The target is TolA, an inner membrane protein of Franconibacter involved in cell envelope integrity. Its sequence, possibly a single domain, is: MLAENYFKCGEVQMKYVIFGIIAFLTGCADKTDVGINNDIQAYTTGIRNAIIKVFEDLDSYHGRRCMLRLALNSDGSLNDVRSEGGDPALCEAAIAAVKEADLPEPPNERVYYLFQNVPLDFKP

The site combines helical surfaces with a neighboring strand. An 85-residue minibinder approaches it, starting from this sequence: NNVFAFFGAGDGGGMSPERQRTMQAAKLLTKAFDAFDEAGEKFSAGEIEAARRRLDAEFRRFQEDPEANADALIRLIEREMRKLQ

The predicted pose of the binder on its target:
Amino acid sequence: MLAENYFKCGEVQMKYVIFGIIAFLTGCADKTDVGINNDIQAYTTGIRNAIIKVFEDLDSYHGRRCMLRLALNSDGSLNDVRSEGGDPALCEAAIAAVKEADLPEPPNERVYYLFQNVPLDFKP
Amino acid sequence: NNVFAFFGAGDGGGMSPERQRTMQAAKLLTKAFDAFDEAGEKFSAGEIEAARRRLDAEFRRFQEDPEANADALIRLIEREMRKLQ
């Protein structure tokens, strides 16, 4: 199996490849694009897992839909949740699950900025 | 498995094109703010702040209806990023 360690740092590593230097693991530039994408994905997964963990009768709503709007505080605590439409029974249950869930803290202010007021579409 | 979605993200790989577009917009916005944080050598603080205000205003529209406003936000982000070139 090939383990390729790609460095997308163009400026430094190419100068030293000619001399056969083994330490090309050094000097990688910022991978902020990759890091922020991972942070967003991890945070959404964390929220989903927290809600599903407490949503006991979720499968009973199969085929129904509810749109919620969540407002979060910077520590990840729930500031507000409300329905923006859908099946009334599912929406009531989803709101209760969101309120009960132990929501994760956003990993940084960029992720908090994105999620401080966010629609959440439930489609069990 | 795909019980719910933010901006279309988190549904695993089966997102609709519209929801993929909303996640793209969110990711591009964070990249733009990072670029503006780093742009201080070429641009005045006033120019950078004005760009951030324009992006924030369009992001507020995006928050209200991400699928309807994702393309407008992406186009604004791309326009503002070109100015940093």
């Amino acid at each position: 199996m090939l383990a390729e360690n790609y460095f997308k740092c163009g400026e430094v590593q190419m100068k030293y490849v000619i001399f056969g230097i083994i330490a090309f693991l050094t000097g990688c530039a910022d991978k902020t694009d990759v890091g922020i994408n991972n942070d967003i994905q991890a945070y959404t997964t964390g929220i989903r897992n927290a809600i599903i963990k407490v949503f006991e009768d979720l499968d009973s709503y199969h085929g129904r839909r509810c749109m919620l709007r969540l407002a979060l505080n910077s520590d990840g605590s729930l500031n507000d949740v409300r329905s923006e439409g859908g099946d009334p029974a599912l929406c009531e249950a989803a709101i209760a699950a969101v309120k009960e869930a132990d929501l994760p803290e956003p990993p940084n202010e960029r992720v908090y900025y994105l999620f401080q007021n966010v629609p959440l579409d439930f489609k069990p | 498995n795909n019980v719910f979605a933010f901006f279309g993200a988190g549904d695993g790989g089966g997102m609709s094109p519209e929801r993929q577009r909303t996640m793209q917009a969110a990711k591009l916005l964070t990249k733009a703010f990072d670029a503006f944080d780093e742009a201080g050598e070429k641009f005045s603080a006033g120019e950078i702040e004005a760009a951030r205000r324009r992006l924030d205003a369009e992001f507020r529209r995006f928050q209200e209806d991400p699928e309807a406003n994702a393309d407008a936000l992406i186009r604004l982000i791309e326009r503002e990023m070109r100015k940093l070139q």

The binder's N-terminal loop runs beside the target strand from Asn117 to Phe122, while its helices meet target Asp33, Ile36, Arg110, Tyr113 and Leu114. All structures and effects here come from a prediction model, and real binding may differ. Each mutant is made from and compared with the working design, the best binder so far.

The first mutant changes Phe6 to Gly in the loop, where the ring rests against target Thr44, Ile47, Phe115, Val118 and Leu120. After this change, the binder is predicted to hold the target more loosely, so Phe6 stays. Glycine only grazes the strand and probably leaves this largely hydrophobic patch unfilled.

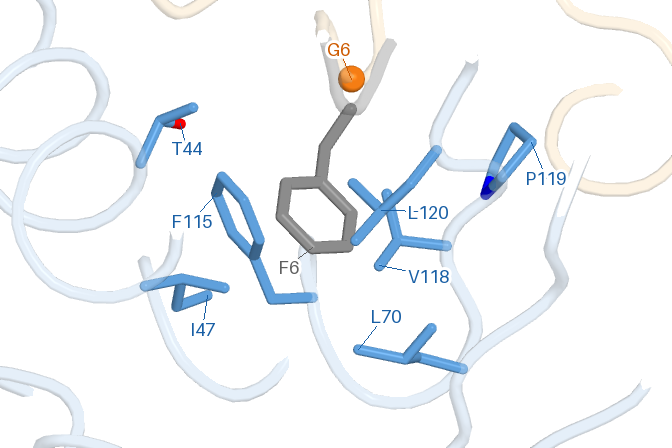
Phe6 to Gly, with the old residue in gray, the new in orange, and target residues including Ile47, Phe115 and Leu120 in blue. The close-ups each come from a single predicted structure, whose polar contacts are dashed; some don't hold up in repeat predictions, and the text doesn't count them.

On helix 2, Phe59 to His replaces a ring lying against target Tyr113 and Leu114. As a result, predicted affinity falls sharply, and the change is dropped. The model cannot place this mutant reliably. The smaller, more polar histidine may be a poor partner for these hydrophobic side chains.

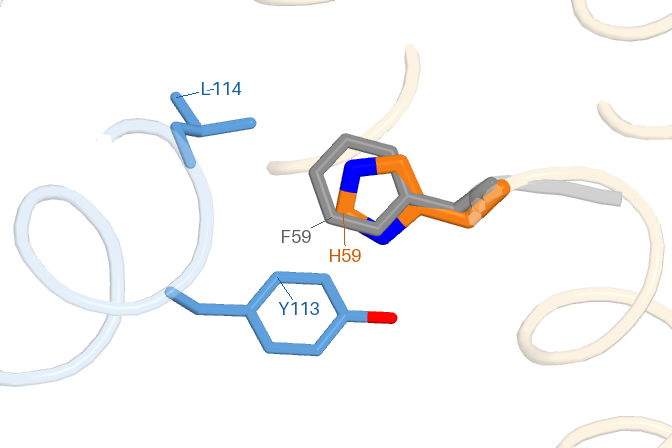
Phe59 to His, overlaid on the earlier pose beside target Tyr113 and Leu114.

Gln63 to Val alters a helix 2 residue that makes backbone hydrogen bonds with target Arg69 and Asn117. Once it is introduced, the binder is expected to be far weaker, so Gln63 stays. No dependable pose emerges, but valine's side chain cannot hydrogen-bond, which may explain the loss.

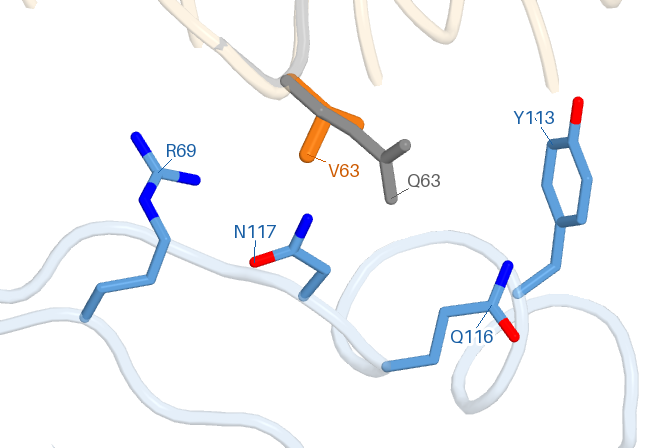
Gln63 to Val, overlaid on the earlier pose near target Arg69 and Asn117.

The next mutant pairs Met15 to Pro with Thr30 to Leu. Met15, in the loop, has no lasting target contact, while Thr30, on helix 1, touches target Ile36, Arg110 and Leu114. After both changes, the modelled binder holds on more tightly and becomes the working design. Leu30 keeps those partners and adds target Ile40, Pro15 stays unengaged, and binder Leu29 leaves target Tyr113. Leucine plausibly fills the hydrophobic surface better, though this mutant alone cannot separate the changes.

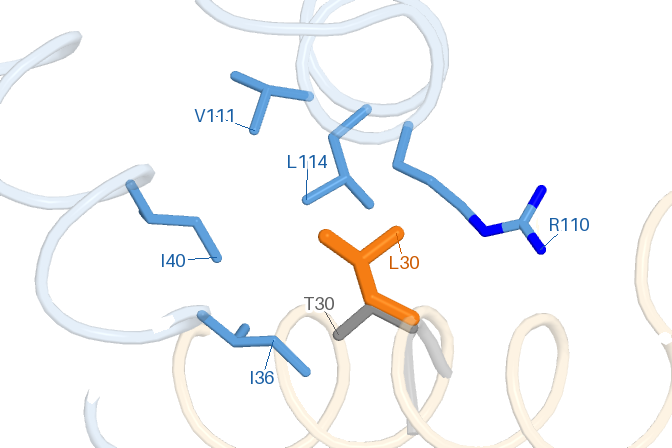
Thr30 to Leu among target Ile36, Ile40, Arg110 and Leu114.

Asp56 to Trp replaces a helix 2 residue hydrogen-bonded to target Tyr113. As a result, computed affinity drops steeply, and Asp56 is kept. The mutant's placement is uncertain; the bulky indole probably forfeits the bond and crowds the tyrosine.

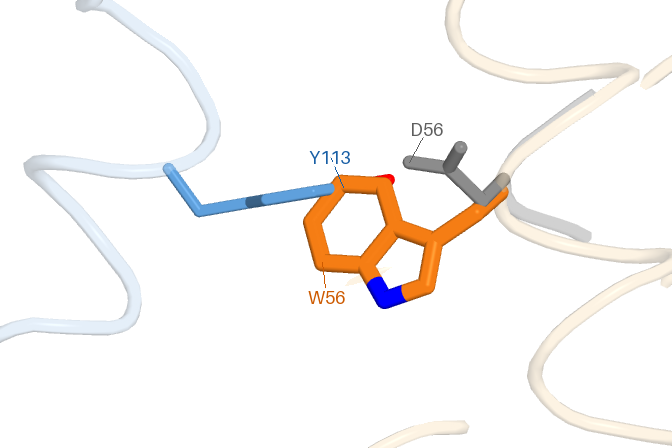
Asp56 to Trp, overlaid on the earlier pose beside target Tyr113.

Ala5 to Gln changes a loop residue whose backbone bonds to that of target Asp121. With glutamine in place, the binder is predicted to be neither tighter nor weaker, and Ala5 stays. The hydrogen bond persists, presumably because it needs no particular side chain.

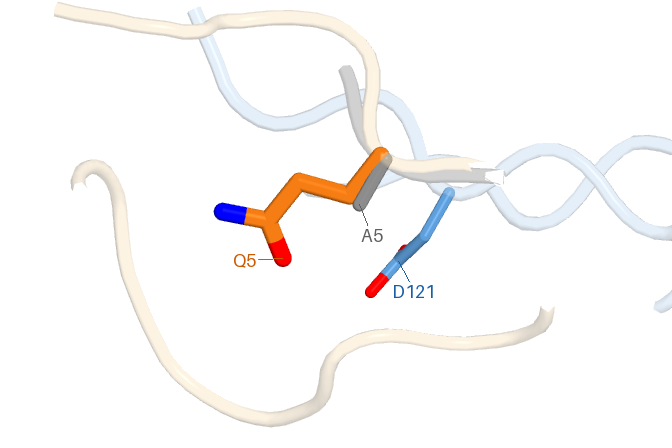
Ala5 to Gln beside target Asp121.

Phe7 to Arg comes together with Phe33 to His. In the loop, Phe7 touches target Leu114, Phe115 and Val118 and bonds to the backbone of Pro119; on helix 1, Phe33 meets target Arg110 and Tyr113. After these changes, the predicted grip is about the same, and neither is kept. Arg7 retains the backbone bond and lies against target Pro119 and Asp121, while His33 keeps only Arg110. A new salt bridge from binder Asp11 to target Arg48 may offset the lost packing.

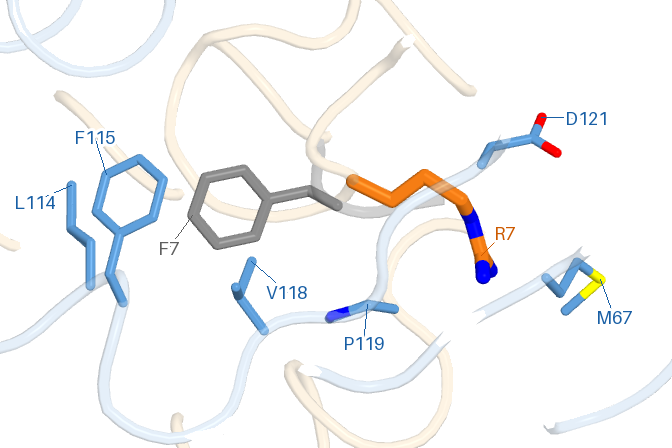
Phe7 to Arg near target Phe115, Val118, Pro119 and Asp121.

Another mutant combines Gly8 to Val with Gln63 to Asp. Gly8, in the loop, brushes target Pro119 and Asp121, and Gln63 bonds to target Arg69 and Asn117. As a result of the pair, expected affinity decreases greatly, and both are discarded. The model finds no convincing pose. Valine might restrict the loop, or aspartate might lack a needed hydrogen bond donor, but neither can be singled out.

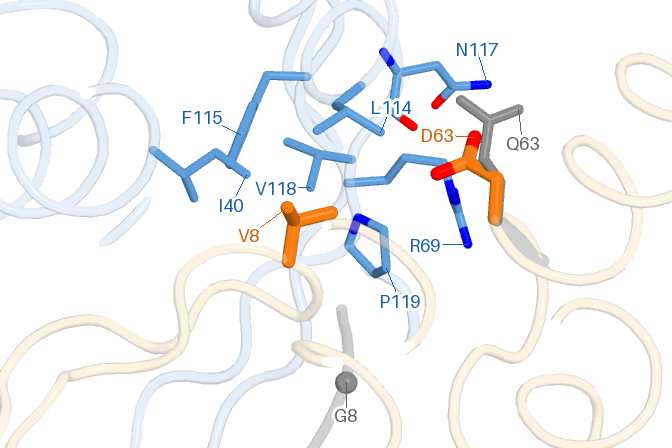
Gly8 to Val and Gln63 to Asp, overlaid on the earlier pose near target Arg69, Asn117 and Pro119.

On helix 1, Lys27 to Val replaces a residue that touches target Ile36 and hydrogen-bonds to Asn37. Once it is introduced, the binder becomes tighter in the prediction, and this is the new working design. Val27 nestles against target Asp33, Ile36 and Asn37. The pose shifts, bringing binder Met23 onto target Ile40 while binder Phe4 loses some packing. A compact nonpolar side chain may let the helices settle together better.

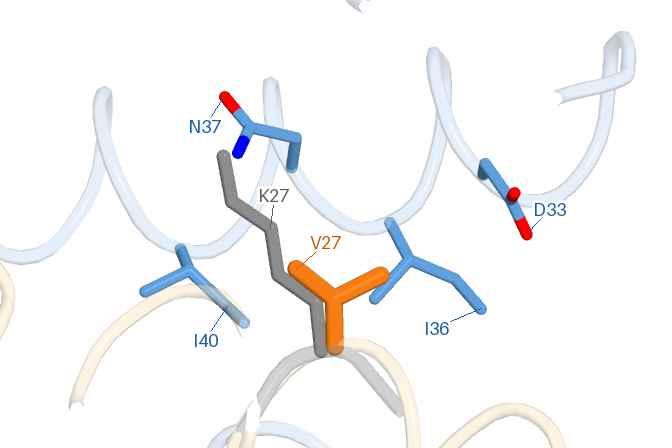
Lys27 to Val near target Asp33, Ile36 and Asn37, with the old binder overlaid on the new pose.

Asp37 to Glu lengthens a helix 1 side chain that forms a salt bridge with target Arg110. After this change, the binder is expected to hold on more loosely, so Asp37 stays. Glu37 finds no stable partner, and binder Phe33 also loses Arg110. The extra methylene may fit poorly here despite the unchanged charge.

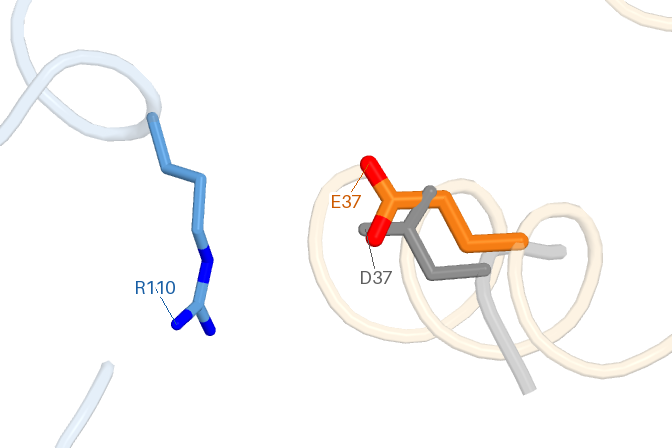
Asp37 to Glu beside target Arg110.

Asn2 to Ile and Pro15 to Trp both fall in the loop, where Asn2 makes a backbone hydrogen bond with target Lys123 and Pro15 has no regular partner. With these changes, predicted affinity holds, and neither is carried forward. Ile2 exchanges the bond for packing against target Ile52 and Phe122, perhaps an even trade, and Trp15 merely skims target Gln41.

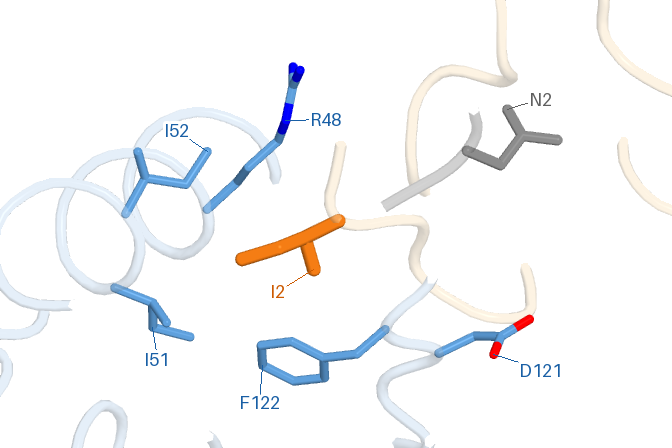
Asn2 to Ile near target Ile52 and Phe122, with the old binder overlaid on the new pose.

Val3 to Ala is paired with Glu18 to Ala. Val3 touches target Ile52 and Phe122 and bonds to the backbones of Phe122 and Lys123, while Glu18, on helix 1, has no persistent contact. Once both are introduced, the modelled binder is neither tighter nor weaker, and the working design stands. Ala3 keeps only the Lys123 bond, but binder Phe4 takes up target Ile52 and Phe122, possibly compensating.

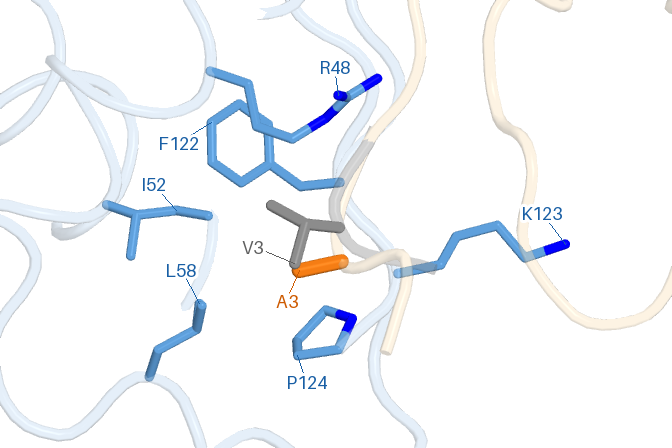
Val3 to Ala near target Ile52, Phe122 and Lys123.

Pro15 to Met restores the starting residue at a loop position without lasting contacts. After this change, the binder is predicted to hold on about as tightly, and Pro15 remains. Methionine is equally unengaged, which suggests that Leu30 supplied the gain in the earlier pair.

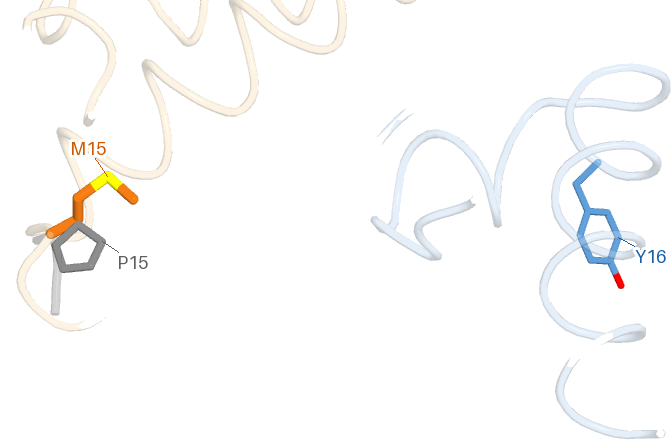
Pro15 to Met with target Tyr16.

Phe36 to Leu changes a helix 1 residue that does not consistently touch the target. Computed affinity holds as a result, and Phe36 stays. Leu36 makes no lasting contact either, yet binder Phe33 and Asp37 lose target Arg110, while binder Gln24 and Leu28 pick up target Phe24 and Ile21. Either these contacts compensate, or the Asp37 salt bridge matters less than the glutamate mutant implies.

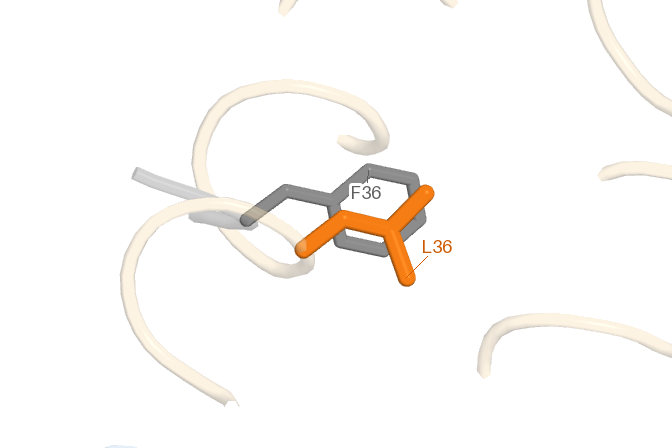
Phe36 to Leu, with no target residue near enough to draw.

Gln63 to Asn shortens the residue bonded to target Arg69 and Asn117. Once it is introduced, the binder is expected to be neither tighter nor weaker, and Gln63 is retained. Asn63 preserves those hydrogen bonds. Taken with the valine and aspartate mutants, this suggests that a neutral amide matters more than its exact reach.

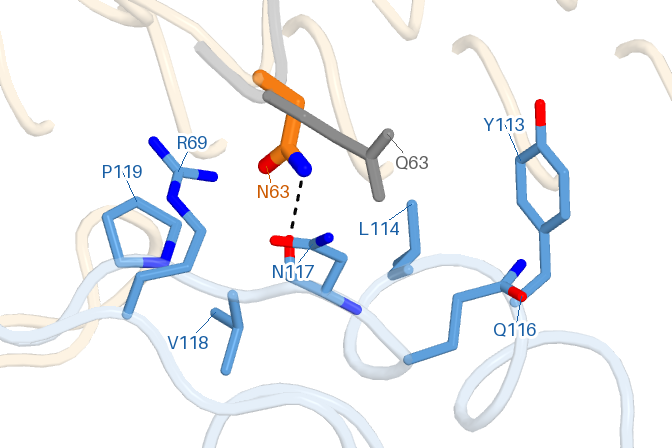
Gln63 to Asn near target Arg69 and Asn117.

Val3 to Ala now comes alone, trimming the side chain that meets target Ile52 and Phe122. After this change, the modelled grip is about as tight, and Val3 stays. Ala3 only brushes target Asp121 and Phe122, so valine's packing seems dispensable.

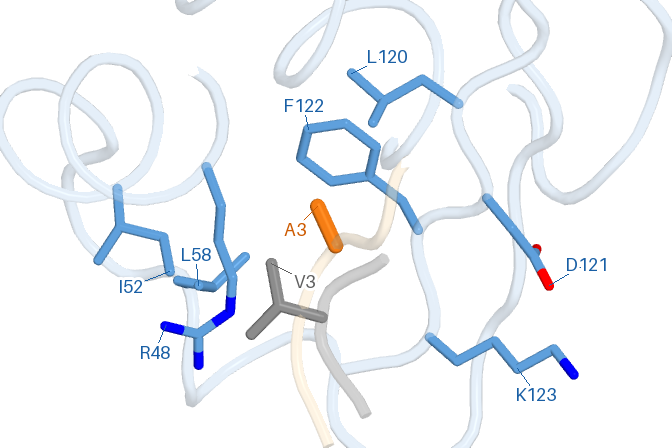
Val3 to Ala near target Ile52, Asp121 and Phe122.

Phe59 to His returns in the present working design, where the ring still lies against target Tyr113 and Leu114. As a result, predicted affinity decreases sharply, and Phe59 is kept. In a shifted pose, His59 touches and hydrogen-bonds to Tyr113 but loses Leu114. The polar bond apparently cannot replace the hydrophobic cover.

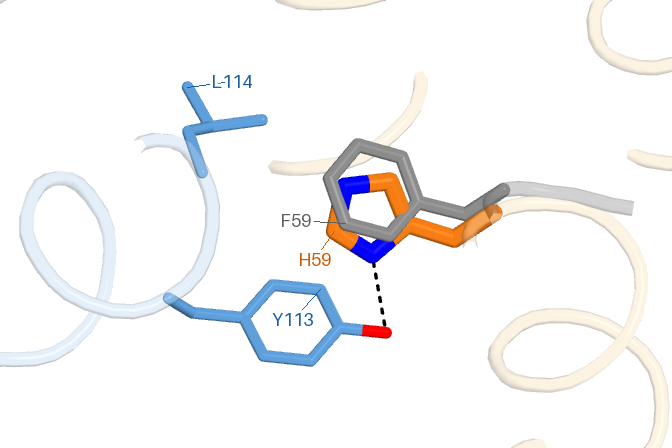
Phe59 to His beside target Tyr113 and Leu114.

The best design overall carries Met15 to Pro, Lys27 to Val and Thr30 to Leu. It is predicted to bind far better than the start, with a confidently modelled interface. Its sequence is: NNVFAFFGAGDGGGPSPERQRTMQAAVLLLKAFDAFDEAGEKFSAGEIEAARRRLDAEFRRFQEDPEANADALIRLIEREMRKLQ

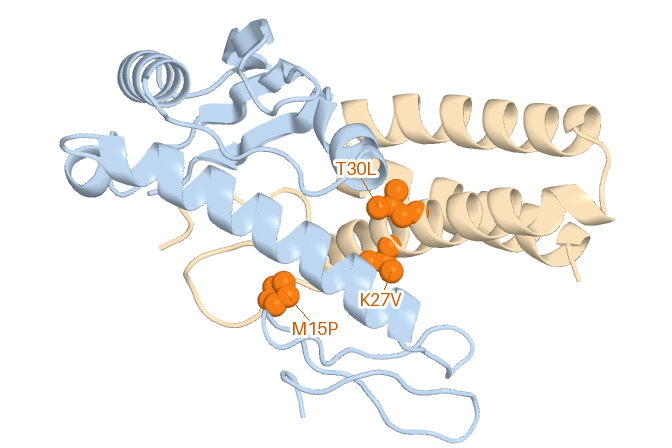
The final complex, with the target in pale blue, the binder in pale orange and side chains that differ from the start as orange spheres.

For this target, the predictions favor a binder with phenylalanine at position 6, against target Phe115, Val118 and Leu120, and at position 59, against target Tyr113 and Leu114. They favor aliphatic side chains around target Ile36, namely valine at binder position 27 and probably leucine at 30. The preferred polar residues are binder Asp37 near target Arg110, binder Asp56 at target Tyr113, and an amide at binder position 63. Binder positions 3, 5, 15 and 36 tolerate the substitutions tried. The changes to avoid are removing the ring at 6, lengthening the acid at 37, putting a bulky ring at 56, making the ring at 59 polar, and giving up the amide at 63.